# Mutating a nanobody against a nuclear transport factor 2 family protein

The target, a nuclear transport factor 2 family protein from Mesorhizobium: MTQTAPLDIATAFTKAWTSHDLEKAASLVADDVVFDGPMQQSTGKKPYLEGLTKLSQDVTGVRMIAAFGDDHQALLMYDLMTKSSGALSCAKHLTISDGKIHSDKLTFDSKKLGSAKPKAN

The starting nanobody: QVQLQESGGGLVQSGGSLRLSCAASRNILDFSRMGWYRQAPGNQRELVASIKRSGRTMYVDSVKGRFTISRDIAENTVYLQMNSLNPEDTAVYYCKGYLDLGNELLHYWGKGTQVTVSS

The site spans a helical stretch of the target around K15, T18 and S19, the loop residues H20 and D21, and a strand running from T60 to M64. Numbering is sequential along each chain, with no antibody scheme applied. All structures and outcomes here come from a structure prediction model and have not been tested experimentally.

## 1. What does L106I do?

The starting nanobody is the first incumbent, and its CDR3 residue L106 rests against target M81.

Prediction: The design scores above the start, and L106I is carried forward.

I106 only grazes target T60 and G61. Elsewhere, binder R33 gains a hydrogen bond to the target's H20 backbone, while binder H107 stops leaning on H20. Isoleucine's preference for extended backbones may help CDR3 pair with the target strand.

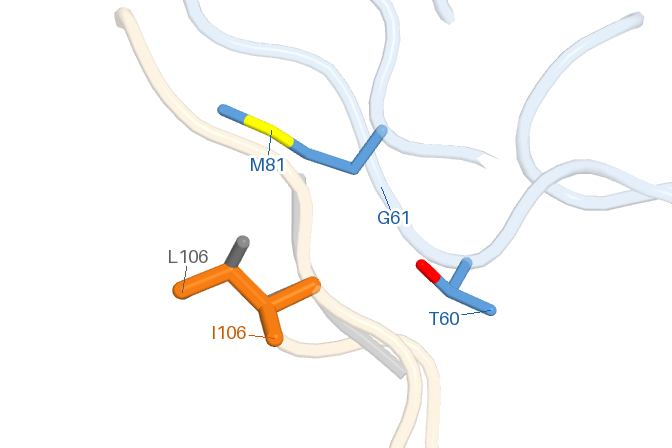
L106I near target T60, G61 and M81, with the old side chain gray, the new one orange and target residues blue. Dashes in these pictures mark polar contacts in a single prediction; a bond that most other predictions lack is treated as absent in the text.

## 2. How does Y98S fare?

Y98, in CDR3, lies against target S19 and H20 and hydrogen bonds to the latter.

Prediction: The calculation strongly disfavors the mutation.

No reliable binding pose emerges. Serine keeps a hydroxyl but probably cannot reach as far.

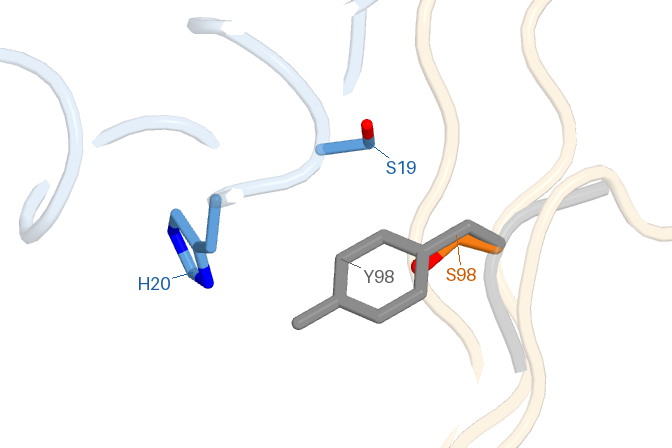
Y98S laid onto the incumbent's pose, beside target S19 and H20.

## 3. What happens with R33S?

R33, in CDR1, hydrogen bonds to the target backbone at S19 and H20.

Prediction: This design scores far below the incumbent.

The model cannot place the nanobody with confidence. Arginine offers hydrogen bond donors at the end of a long arm, and serine is likely too short to substitute.

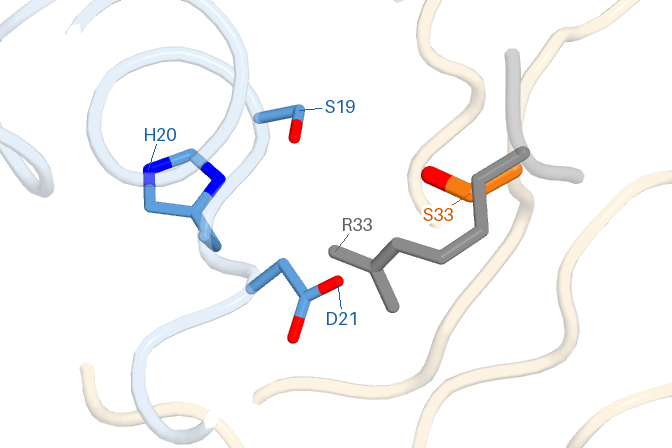
R33S with target S19, H20 and D21.

## 4. What is the effect of H107Y?

CDR3's H107 hydrogen bonds to the backbone of target T18 and V59, contacts V59 and T60, and pairs its own backbone with T60.

Prediction: The predicted effect is strongly negative.

The pose becomes uncertain. Histidine's two ring nitrogens can bridge separate target segments, an arrangement the larger tyrosine probably cannot copy.

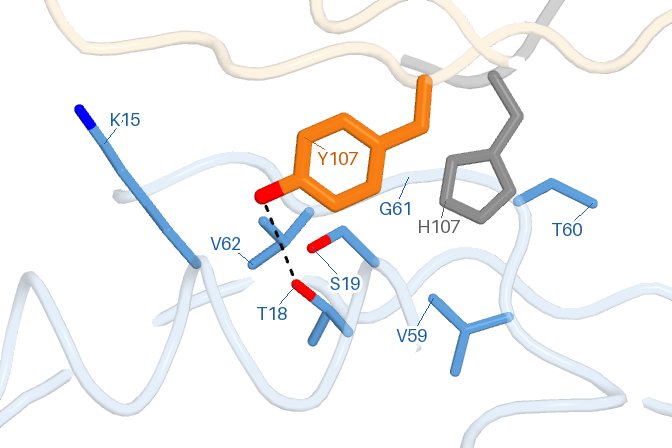
H107Y among target T18, S19, V59 and T60.

## 5. How does Y98W compare?

Tryptophan replaces the binder tyrosine that contacts target S19 and hydrogen bonds to H20.

Prediction: Y98W is heavily disfavored.

There is no dependable pose to inspect. An aromatic ring alone seems insufficient, so tyrosine's shape or hydroxyl may matter.

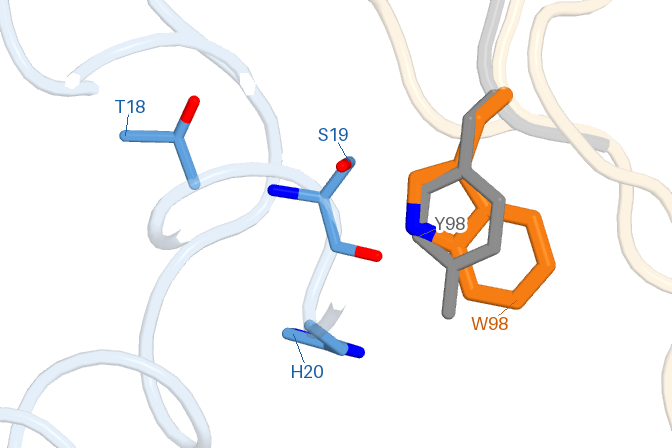
Y98W next to target T18, S19 and H20.

## 6. What does D100Y change?

D100, in CDR3, sits against target K15 and forms a salt bridge with it.

Prediction: The design falls far below the incumbent.

No convincing complex forms in the model. Tyrosine removes the negative charge and adds bulk, and either could be responsible.

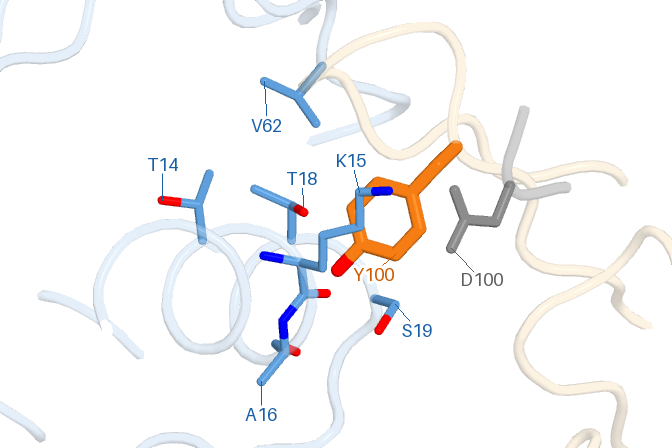
D100Y overlaid on the incumbent's pose, near target K15, T18 and S19.

## 7. What about S32V?

S32, in CDR1, makes only glancing contact with target S19.

Prediction: The predicted effect is roughly neutral, and the incumbent stays.

Valine also just brushes S19. Neither small side chain appears to contribute much.

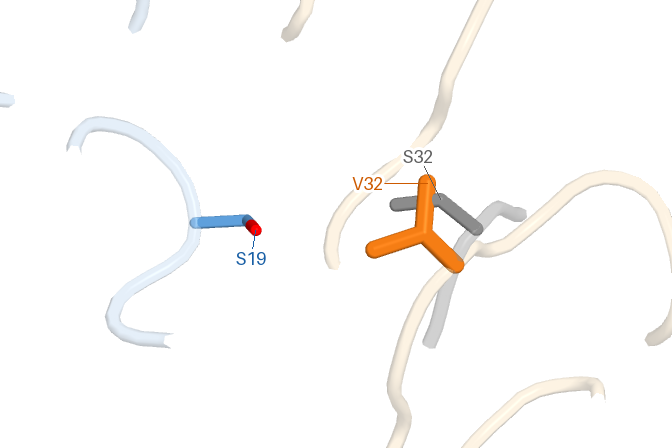
S32V beside target S19.

## 8. How does H107F fare?

Phenylalanine replaces the binder histidine that links the backbones of target T18 and V59.

Prediction: H107F scores far below the incumbent.

The placement is unreliable. Phenylalanine's ring cannot make those hydrogen bonds, which, together with H107Y, suggests a need for histidine's compact, polar ring.

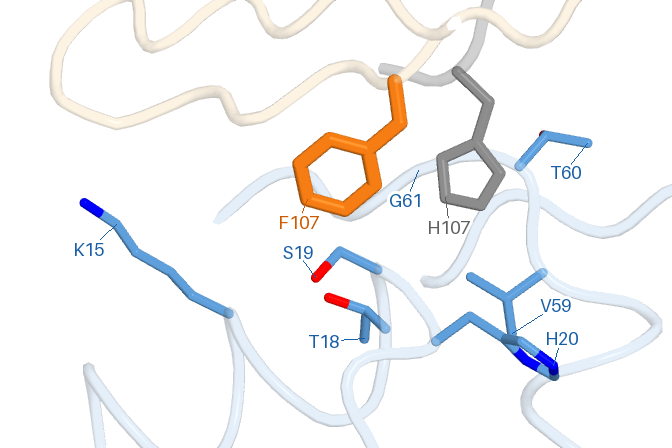
H107F with target T18, H20, V59 and T60.

## 9. What follows from D100T?

Binder D100, the salt bridge partner of target K15, becomes a neutral residue of similar size.

Prediction: The calculation disfavors it by a wide margin.

The model settles on no clear pose. With small and large neutral replacements both scoring poorly, lost charge is the likeliest common cause.

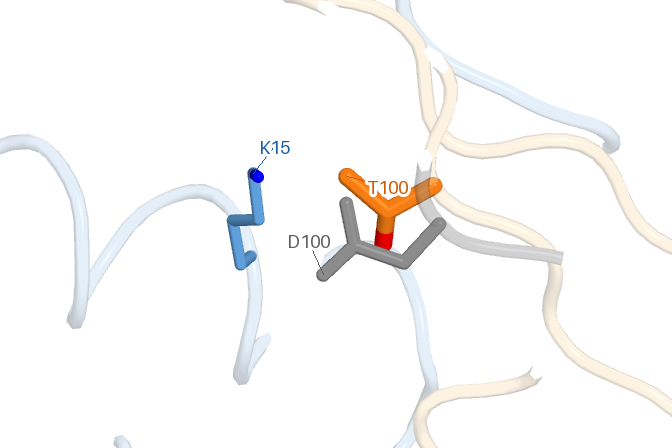
D100T placed on the incumbent's pose, facing target K15.

## 10. What does L105M do?

CDR3's L105 nestles against target K15 and S19, and its backbone hydrogen bonds to that of V62.

Prediction: The design scores below the incumbent.

M105 keeps the S19 contact and V62 bond but loses K15. Binder D100 also loses its packing against K15, and G102 its backbone hydrogen bond to it, although H107 regains contact with target H20. Branched leucine may hold that lysine in place better than flexible methionine.

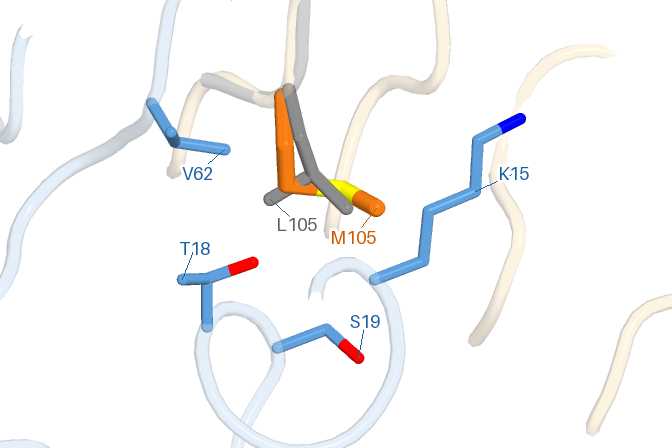
L105M among target K15, T18, S19 and V62.

## 11. Where does Y98N land?

Asparagine puts an amide where binder Y98 meets target S19 and H20.

Prediction: The predicted effect is large and negative.

No trustworthy pose results. As with serine and tryptophan, the replacement probably misses tyrosine's combination of ring packing and a well-placed hydrogen bond.

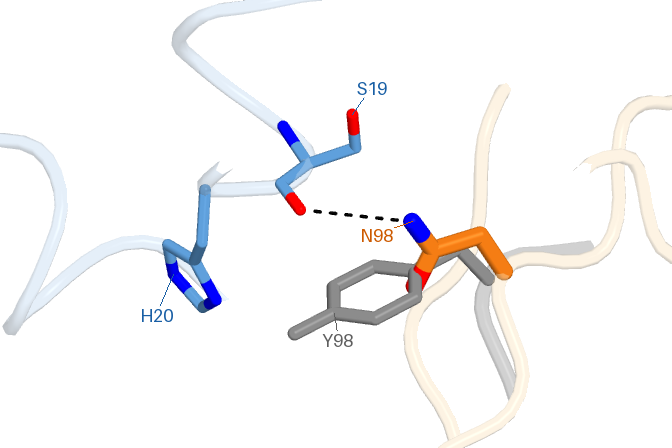
Y98N near target S19 and H20.

## 12. What happens with I106N?

Binder I106 lightly touches target T60 and G61, between two residues that pair with the target strand.

Prediction: The mutation is strongly disfavored.

The pose is uncertain, which such sparse contacts do not explain. Polar asparagine, less suited to strands, may unsettle CDR3's shape.

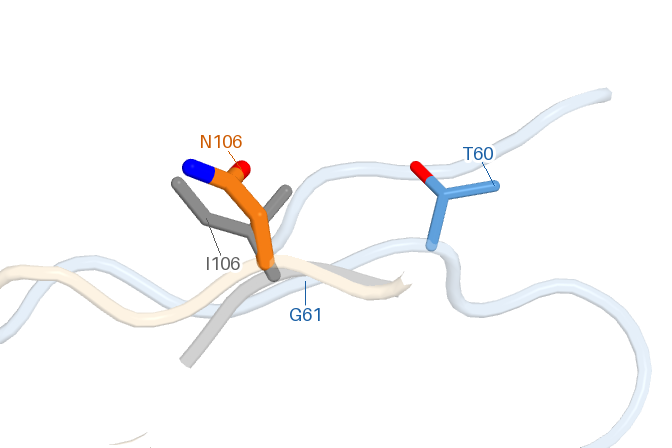
I106N laid onto the incumbent's pose, by target T60 and G61.

## 13. What is the effect of N103P?

N103, in CDR3, shares a backbone hydrogen bond with target M64.

Prediction: This design scores far below the incumbent.

The model finds no secure arrangement. Proline lacks a backbone NH and restricts the chain's angles, either of which could disrupt strand pairing.

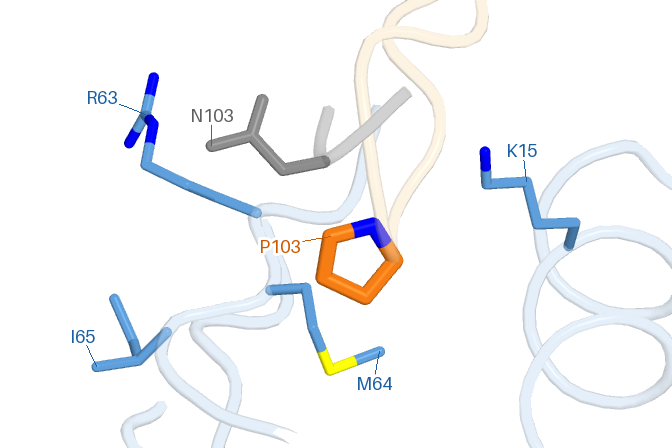
N103P overlaid on the incumbent's pose, near target R63, M64 and I65.

## 14. How does L105K compare?

Lysine replaces the binder leucine lying against target K15 and S19.

Prediction: The predicted effect is sharply negative.

No pose is reliable. A positive charge beside target K15 probably brings repulsion to a spot suited to nonpolar packing.

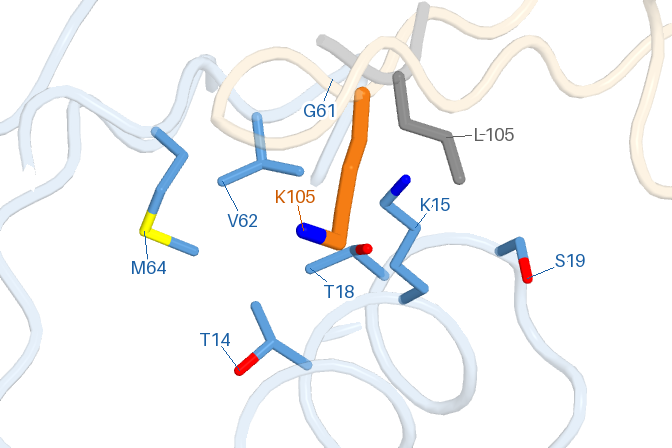
L105K placed on the incumbent's pose, among target K15, S19 and V62.

## 15. What about I106F?

Binder I106, which skims target T60 and G61, becomes aromatic.

Prediction: The calculation heavily disfavors I106F.

The complex cannot be modelled confidently. Hydrophobicity alone appears insufficient, and isoleucine's size and branching may both matter.

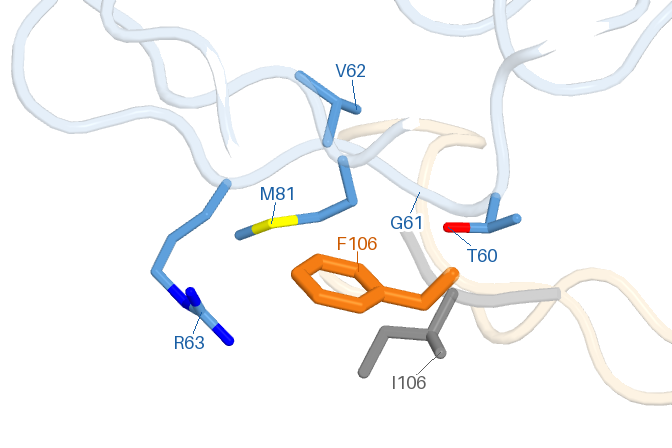
I106F laid onto the incumbent's pose, with target T60, G61, R63 and M81.

## 16. What does S32Y change?

Tyrosine replaces the CDR1 serine that just reaches target S19.

Prediction: The calculation favors the mutation, making L106I/S32Y the incumbent.

Y32 lies across target K15, A16, S19 and D21 and hydrogen bonds to D21. In CDR2, K52 now presses against target D21, and R56 gains a salt bridge with target E23. Two hydrogen bonds disappear, from binder R33 to target H20 and from binder G102 to target K15. Tyrosine likely spans a gap that serine and valine leave open.

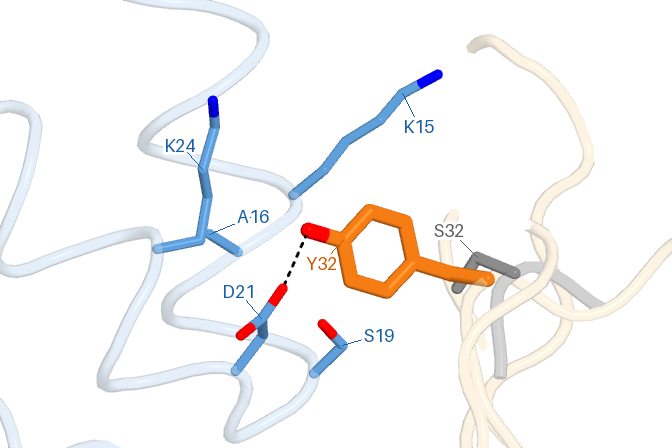
S32Y with target K15, A16, S19 and D21.

## 17. How does L105W fare?

Tryptophan replaces binder L105, which contacts target K15 and S19 and pairs with the V62 backbone.

Prediction: The design scores far below the new incumbent.

W105 keeps the backbone bond and touches target T11, T14, K15, V62 and M64, but loses S19. The broader contacts do not explain the drop, though the bulky ring may strain the surrounding fit.

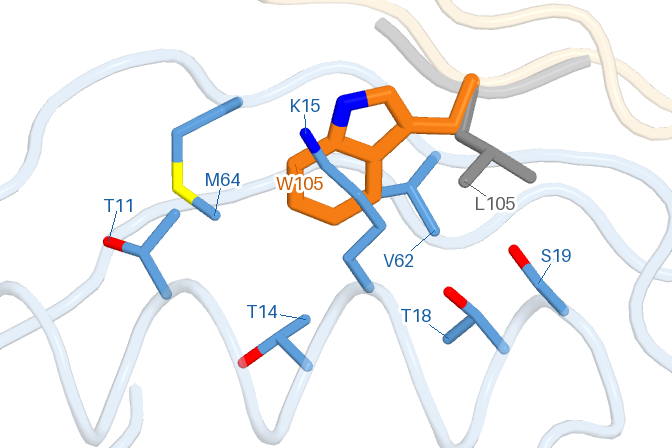
L105W among target T11, T14, K15, V62 and M64.

## What this target wants from a binder

The best design is L106I/S32Y, which scores far above the start and has a confidently predicted interface.

Its sequence: QVQLQESGGGLVQSGGSLRLSCAASRNILDFYRMGWYRQAPGNQRELVASIKRSGRTMYVDSVKGRFTISRDIAENTVYLQMNSLNPEDTAVYYCKGYLDLGNELIHYWGKGTQVTVSS

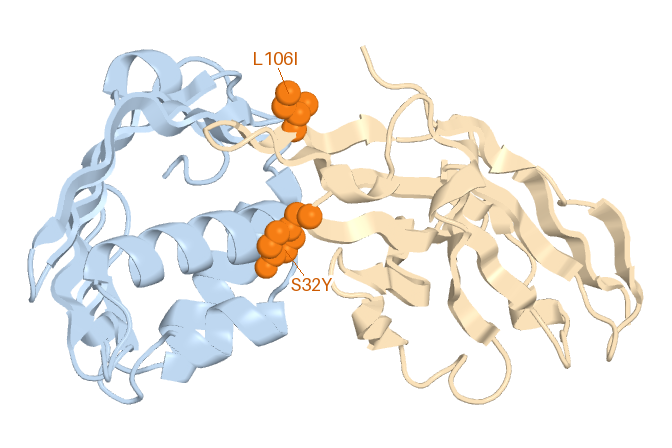
The final complex, with the target pale blue, the binder pale orange and the side chains from S32Y and L106I as orange spheres.

The predictions favor a CDR3 that runs along the target strand, with the backbones of binder N103, L105 and H107 bonded to target M64, V62 and T60. Within that loop they prefer tyrosine at 98 for target H20, a negative charge at 100 for target K15, leucine at 105 for packing, isoleucine at 106, probably for loop shape, and histidine at 107 to bridge target backbone groups.

Outside CDR3, they favor tyrosine at 32 to cover the helix and reach target D21, and arginine at 33 to bond with the target backbone. Binder K52 and R56 add modelled salt bridges, though neither is tested by mutation.

The calculations argue against neutralizing position 100, shortening 33 to serine, placing proline at 103, or swapping the rings at 98 and 107. They also disfavor flexible, charged or bulky replacements at 105 and polar or aromatic ones at 106.